# Covering a helical face of a DUF3164 family protein

The surface covered by this binder was a largely helical face of a DUF3164 family protein from Spirosomataceae, with nonpolar and aromatic side chains in the middle and charged ones around the rim. The starting design, a 78-residue minibinder, laid its first helix across that face. All structures and binding effects described here came from computational prediction, and none was measured.

Target sequence: MEALYAERQNAKRKQAEEKRDSYESLRHQVVTDSVKYAVDMYETMKTAHGNIMSNMLGFRELMNEFGDLPKNSQGGFSILNKEGNLKTILKIRKIGEFDERADLAEQHIRIFLEKEIKASSPDAYDMILALLERKKGKLEYSRVMTILQYESRFTDQDWKKGCELLKESFRVIDSKYYLEFEQRDENGVWQRIDLNFASFQYKTSSVA

Starting binder sequence: MDDDDDDDDDDDDDEDAMLEFLLLLLAILVEAKKNGRPPTLEDAESILREARETNPDIDDDIFEKLMRIFREVIEAER

The two are predicted to dock like this:
Amino acid sequence: MEALYAERQNAKRKQAEEKRDSYESLRHQVVTDSVKYAVDMYETMKTAHGNIMSNMLGFRELMNEFGDLPKNSQGGFSILNKEGNLKTILKIRKIGEFDERADLAEQHIRIFLEKEIKASSPDAYDMILALLERKKGKLEYSRVMTILQYESRFTDQDWKKGCELLKESFRVIDSKYYLEFEQRDENGVWQRIDLNFASFQYKTSSVA
Amino acid sequence: MDDDDDDDDDDDDDEDAMLEFLLLLLAILVEAKKNGRPPTLEDAESILREARETNPDIDDDIFEKLMRIFREVIEAER
Repeated sequence: MEALYAERQNAKRKQAEEKRDSYESLRHQVVTDSVKYAVDMYETMKTAHGNIMSNMLGFRELMNEFGDLPKNSQGGFSILNKEGNLKTILKIRKIGEFDERADLAEQHIRIFLEKEIKASSPDAYDMILALLERKKGKLEYSRVMTILQYESRFTDQDWKKGCELLKESFRVIDSKYYLEFEQRDENGVWQRIDLNFASFQYKTSSVA
Repeated sequence: MDDDDDDDDDDDDDEDAMLEFLLLLLAILVEAKKNGRPPTLEDAESILREARETNPDIDDDIFEKLMRIFREVIEAER
């Protein structure tokens, strides 16, 4: 009686150990394989990024020699393939700092907006001011350049002074380069090729 | 790289587009006020065509989209 009971308990213990070993082996395999995929993709993407950047910057110089660069692109551009269904986009985001004159520029622009739009559209007034608000003491270069595209559009004295102070207060200290890729779908609508894993959808509705 | 903000760069592009739209709206309102009349879709079209001369990213699809938005804003102001 005692020997038979002990034999059954040893068998249960051995089976439990085998299940745990299999679990730990599967855990190891899942992690190792997933990280291996991620490392391979990272290296492939890093190499592709470098090659594409080199080719795009080289082609930009060629466009410049032909006089084909857009004047208001801030150094960015996009090009199409022969069929017009693939697009490569180089965006440049300049990083800058502002000195103390930026506060004064903002006050002049606020006075202009109060005169021109606040009564007609208080929501538009608030939205423009929110977009001009500096994040961490910085206003994005693209916002400054957007404002300055309209410098000559308005003759108001506060607007002119605000734009002048923005130009004087701002200094570009760095540039960041971004690549984007688009292709036309079957309906002719441009679709972004999103290279972020977060963009992929996994269907969880497969039930046995 | 941008400052250590966690914000997506796509959000910054949307904000830049919104600012340009609001400045175009402002240009429409200033022109109408200068002429002493309510803003019209003809005013919006004239200003947007002028903006296309300085901004080649405004293609035909974007132009039509902006015109629809301007129409809605102008009608809401009445």

Each step made several swaps together in the best design so far. Every swapped residue belonged to the binder.

## The charged rim and the aromatic patch

The first step put tyrosine in place of Glu15, methionine in place of Lys33 and leucine in place of Glu77, and was predicted to diminish binding greatly. Glu15 had formed salt bridges with target Lys135 and Arg143, Lys33 had paired with target Glu116, and Glu77 had rested on target Ser120. The variant could not be placed reliably, but losing charge pairs at both ends of the face was a plausible cause.

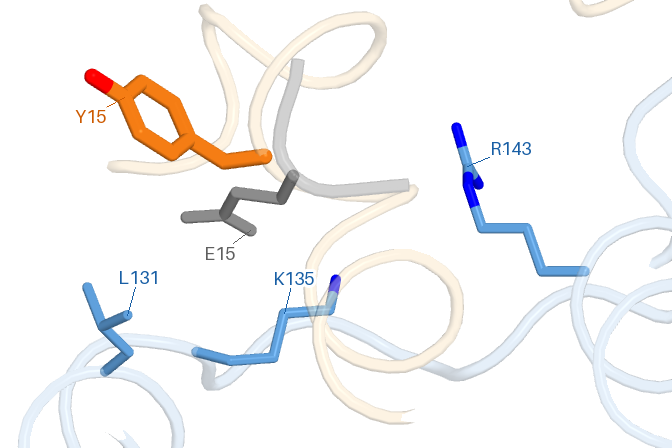
Tyrosine in place of Glu15 near target Leu131, Lys135 and Arg143, with the old side chain gray, the new one orange and target residues blue. Only one of the repeated predictions is pictured each time, with dashes for its possible hydrogen bonds; the text counts only contacts that most of the models share.

Tyrosine in place of Asp2, serine in place of Asp10 and histidine in place of Asp12 left predicted binding about the same. His12 hydrogen-bonded to target Glu140, where aspartate had brought like charges together. Tyr2 found no lasting partner, and Ser10 only grazed target Arg192. The binder also shifted and lost the hydrogen bond from Lys33 to the backbone of target Lys115, perhaps offsetting any gain.

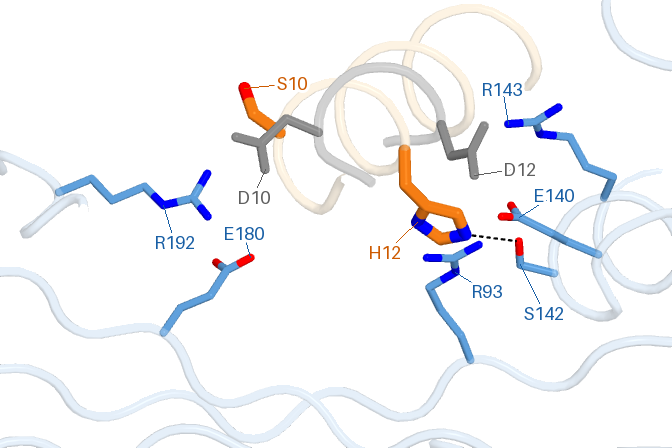
Histidine in place of Asp12 and serine in place of Asp10, with target Arg93, Glu140 and Arg192.

Alanine in place of Met1 and valine in place of Leu23 were predicted to diminish binding. Met1 had no stable contact, whereas Leu23 had lain against target Thr146 and Tyr150. Valine is shorter and less suited to a helix, which may have mattered, although the modelled complex was too uncertain to show it.

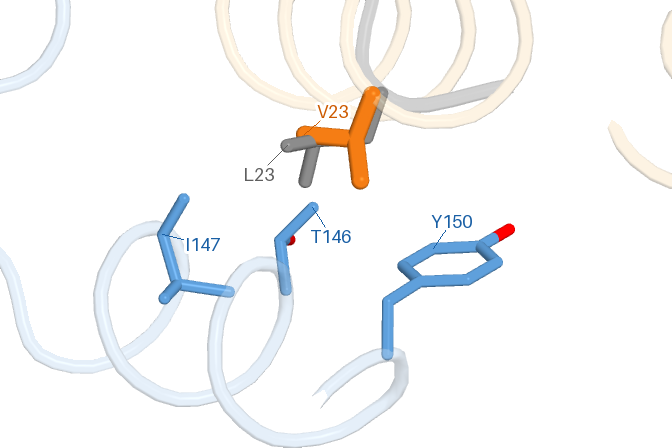
Valine in place of Leu23, with target Thr146, Ile147 and Tyr150.

Tyrosine in place of Asp2, proline in place of Asp6 and aspartate in place of Leu24 were predicted to boost binding, and this variant replaced the start as the best design so far. Neither Tyr2 nor Pro6 held on to the target. Asp24 stayed against target Tyr150 and added a hydrogen bond that a leucine side chain cannot make. The binder shifted, its Glu20 gaining a backbone hydrogen bond to the same tyrosine and its third helix meeting target Asp123 and Met127. Asp24 was the likeliest contributor, but it was not tested alone.

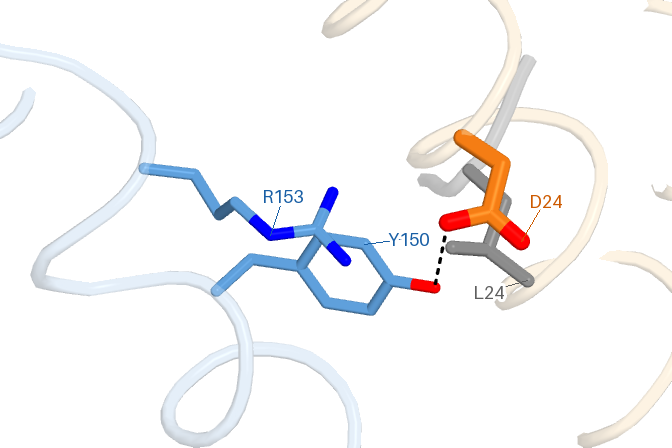
Aspartate in place of Leu24, with target Tyr150 and Arg153.

With asparagine in place of Asp9 and arginine in place of Lys65, predicted binding hardly moved, and the swaps were not kept. Asn9 gave up a salt bridge with target Arg93, while Arg65 leaned on target Met127 as lysine had. That peripheral salt bridge seemed dispensable.

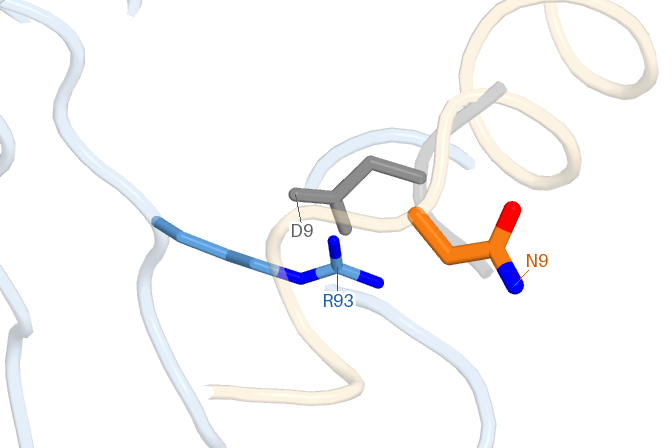
Asparagine in place of Asp9, with target Arg93.

## The nonpolar middle and its borders

Glutamate in place of Asp16, tyrosine in place of Leu22 and tryptophan in place of Ala27 were predicted to diminish binding sharply. Glu16 kept a hydrogen bond to target Ser142 but lost the salt bridge with Arg143. Tyr22 met the same target residues as leucine (Ala124, Met127 and Ile128), and Trp27 reached target Arg153 as well as Phe154. Binder Met18 and Ile69 both left target Met127, suggesting that the large rings disturbed a close fit.

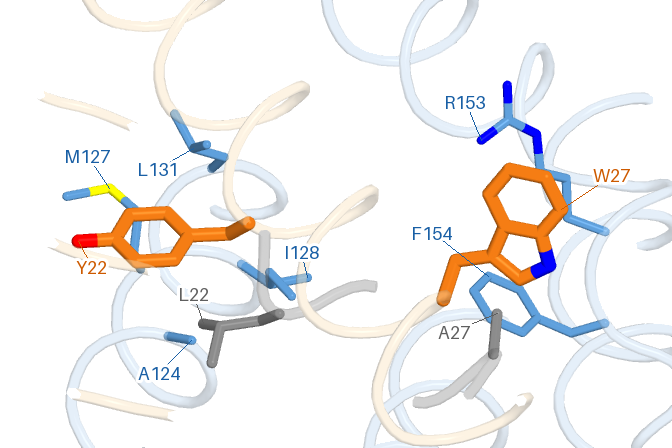
Tyrosine in place of Leu22 and tryptophan in place of Ala27, with target Ala124, Met127, Ile128, Arg153 and Phe154.

Next came arginine in place of Lys33 and histidine in place of Ile69, which were predicted to boost binding and were carried forward. Arg33 preserved the salt bridge and backbone hydrogen bond with target Glu116 and added a hydrogen bond to Ser120, as its broad guanidinium group allows. His69 stayed on target Asp123 and Met127 but left Ala124, which binder Phe70 now covered. Either swap could have supplied the gain.

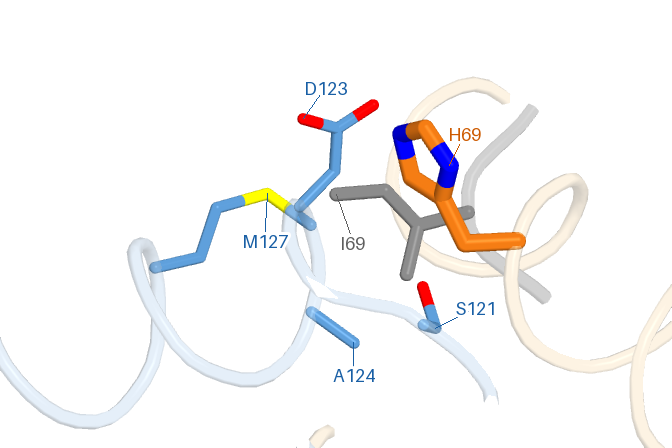
Histidine in place of Ile69, with target Asp123, Ala124 and Met127.

Asparagine in place of Asp11, lysine in place of Glu20 and proline in place of Arg33 were predicted to diminish binding. Position 11 remained off the interface, and Lys20 retained glutamate's contacts with target Thr146 and Tyr150. Pro33 lost every link to target Glu116 and Ser120. That loss, along with proline's tendency to break helices, probably outweighed new hydrogen bonds from binder Glu31 to target Thr155.

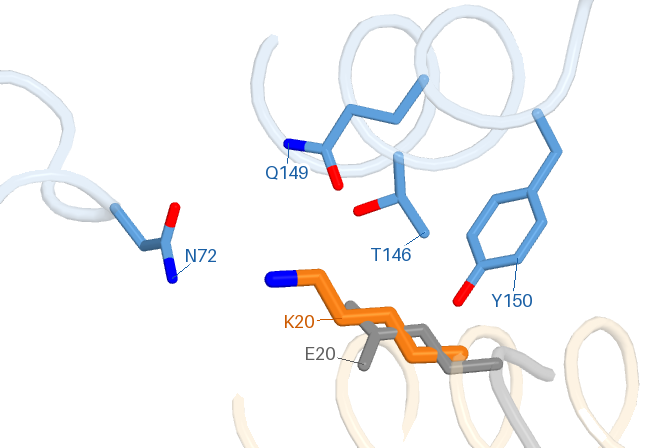
Lysine in place of Glu20, with target Thr146, Gln149 and Tyr150.

A step with isoleucine in place of Asp16, glutamate in place of Lys65 and alanine in place of Leu66 was predicted to boost binding, giving a new best design so far. Ile16 traded a hydrogen bond and a salt bridge for packing against target Ser142 and Arg143, perhaps exploiting the nonpolar stem of the arginine. Glu65 settled on target Met127 as the smaller Ala66 nearly withdrew from it. The separate contributions could not be resolved.

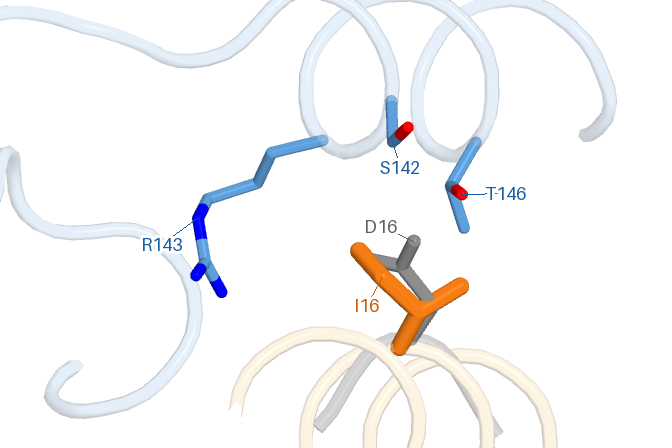
Isoleucine in place of Asp16, with target Ser142, Arg143 and Thr146.

## Around target Phe154 and Ser120

Leucine in place of Asp8, valine in place of Ala27 and isoleucine in place of Val30 were predicted to diminish binding. Leu8 merely brushed target Tyr178, Val27 added contacts with target Tyr150 and Arg153, and Ile30 reached target Phe112. However, the binder shifted, Phe70 left target Ala124, and Asp24 lost a salt bridge it had by then formed with target Arg153. The added bulk apparently displaced more useful interactions.

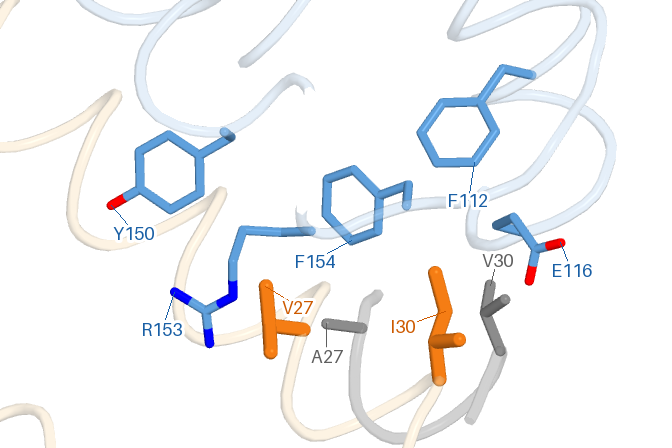
Isoleucine in place of Val30 and valine in place of Ala27, with target Phe112, Glu116, Tyr150, Arg153 and Phe154.

Pairing isoleucine in place of Val30 with isoleucine in place of Val73 was predicted to diminish binding. Ile30 again reached target Phe112, and Ile73 spread from target Ser120 onto Ile117 and Ser121. Meanwhile, binder Phe70 lost target Ala124, and binder Glu72 approached the like charge of target Asp123.

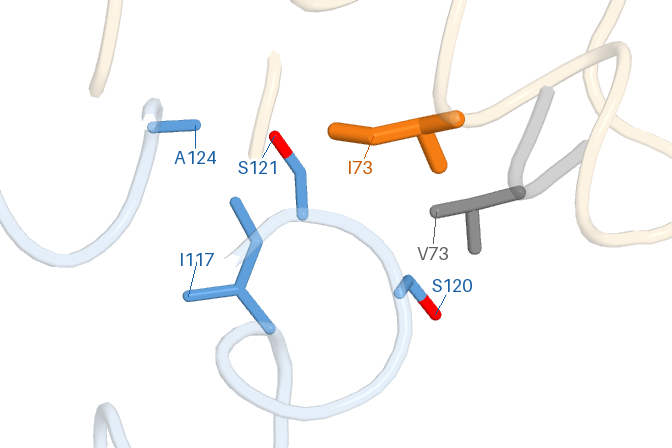
Isoleucine in place of Val73, with target Ile117, Ser120, Ser121 and Ala124.

Glutamate in place of Asp7 with isoleucine in place of Val73 left predicted binding essentially unchanged, and neither was kept. Glu7 had no lasting partner, and Ile73 made the same contacts as in the previous step. Its apparent harmlessness here pointed to Ile30 as the likelier cause of that earlier decline.

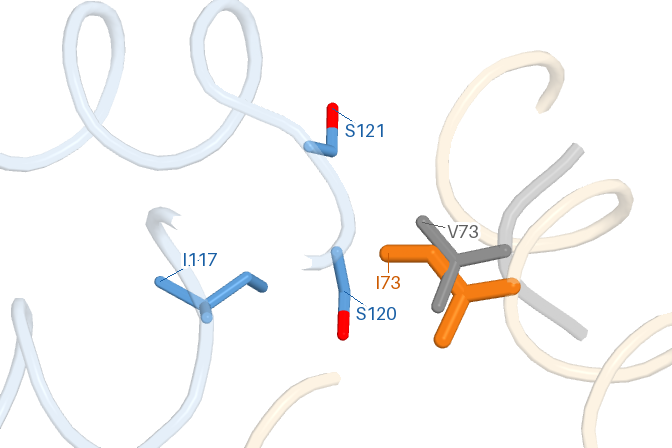
Isoleucine in place of Val73, with target Ile117, Ser120 and Ser121.

Asparagine in place of Lys34, glutamine in place of Arg52 and valine in place of Ile58 made no clear difference to predicted binding and were set aside. Position 34 only skimmed target Thr155 with either side chain, and the other positions lay off the interface, so there was little contact to change.

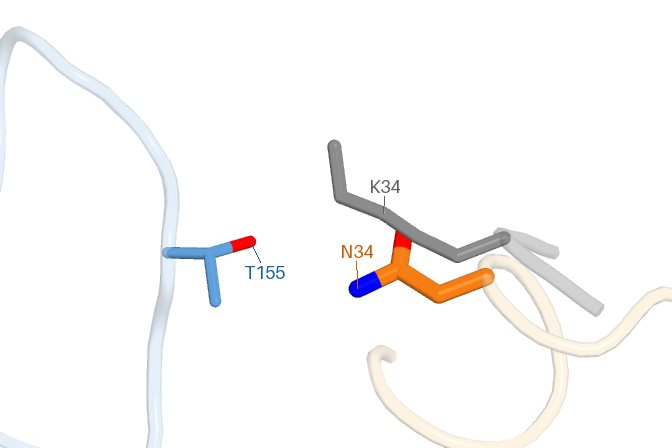
Asparagine in place of Lys34, with target Thr155.

## The patch at target Leu131 and the binder's supporting fold

Glutamate in place of both Asp7 and Asp12, with alanine in place of Leu19, was predicted to diminish binding. Leu19 had spanned target Leu131, Leu132 and Thr146, but alanine reached only Leu131. Glu7 remained free, while Glu12 came near the negative charge of target Glu140. The binder shifted, and both lost packing and repulsion could have contributed.

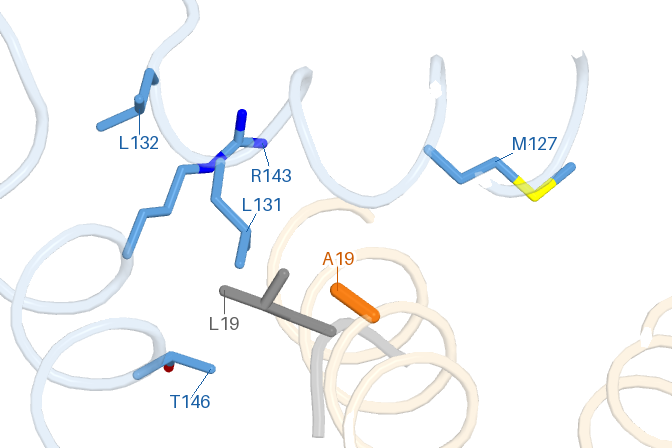
Alanine in place of Leu19, with target Leu131, Leu132 and Thr146.

Leucine in place of Pro38 and glycine in place of Ala44 were predicted to diminish binding. Neither position had a stable target contact before or after, so direct contacts did not explain the result. Removing a loop proline and putting glycine in a helix may have loosened the binder's fold.

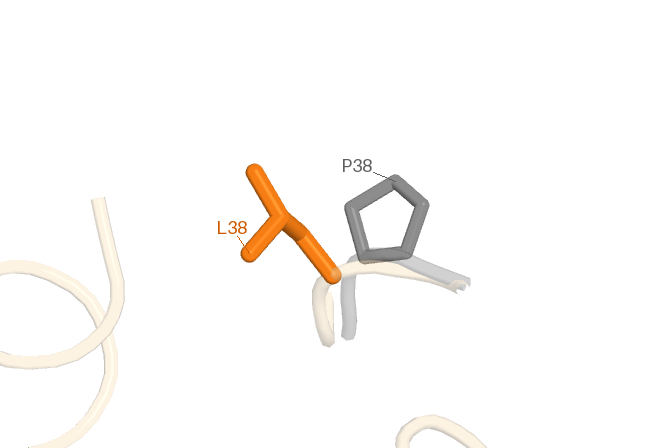
Leucine in place of Pro38, with the old binder overlaid on the new pose and no target residue near enough to draw.

Tyrosine in place of Asp4, lysine in place of Glu15 and isoleucine in place of Ala27 were predicted to diminish binding. Tyr4 gave up a salt bridge with target Arg93. Lys15 still lay on target Leu131 but faced Lys135 and Arg143 with a like charge. Ile27 extended to target Tyr150 and Arg153, and, as with valine there, the binder shifted and the Asp24 salt bridge disappeared. Any of these changes could have been costly.

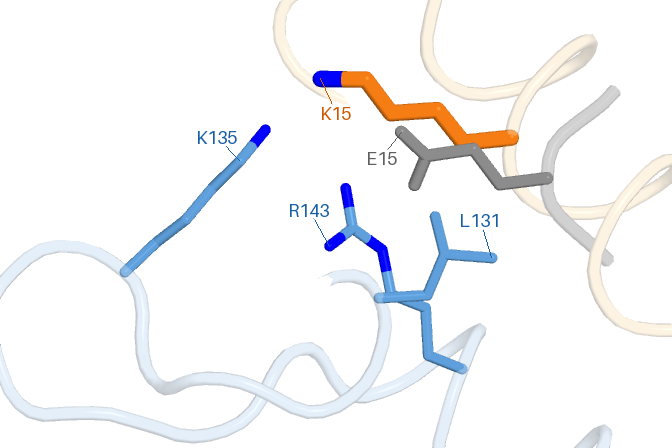
Lysine in place of Glu15, with target Leu131, Lys135 and Arg143.

## The interface as a whole

The best design overall came from the ninth step and carried Tyr2, Pro6, Ile16, Asp24, Arg33, Glu65, Ala66 and His69. Together these swaps were predicted to boost binding greatly over the start, and the interface was modelled with confidence.

Final binder sequence: MYDDDPDDDDDDDDEIAMLEFLLDLLAILVEARKNGRPPTLEDAESILREARETNPDIDDDIFEEAMRHFREVIEAER

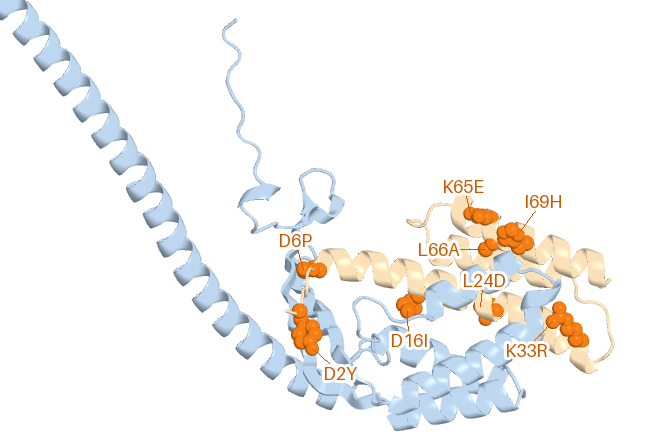
The final complex, with the target pale blue, the binder pale orange and side chains that differ from the start shown as orange spheres.

The predictions favored a closely fitted nonpolar stripe on the binder's first helix. Leucines at 19, 22, 23 and 26 covered the middle of the face, with small Ala27 and Val30 against target Phe154 and Ile16 against target Ser142 and Arg143. From the third helix, Glu65, His69, Phe70 and Val73 covered the target between Ser120 and Met127.

Around that stripe, the predictions favored complementary polar groups: an acid at binder position 15 for target Lys135 and Arg143, aspartate at 24 for target Tyr150 and Arg153, and arginine at 33 for target Glu116 and Ser120.

Because swaps came in groups, the lessons for single positions remained inferences. Within that limit, the predictions argued against shortening Leu19 or Leu23, enlarging positions 22, 27 or 30, removing or reversing the charge at 15, losing the positive charge at 33, and loosening the fold behind the interface.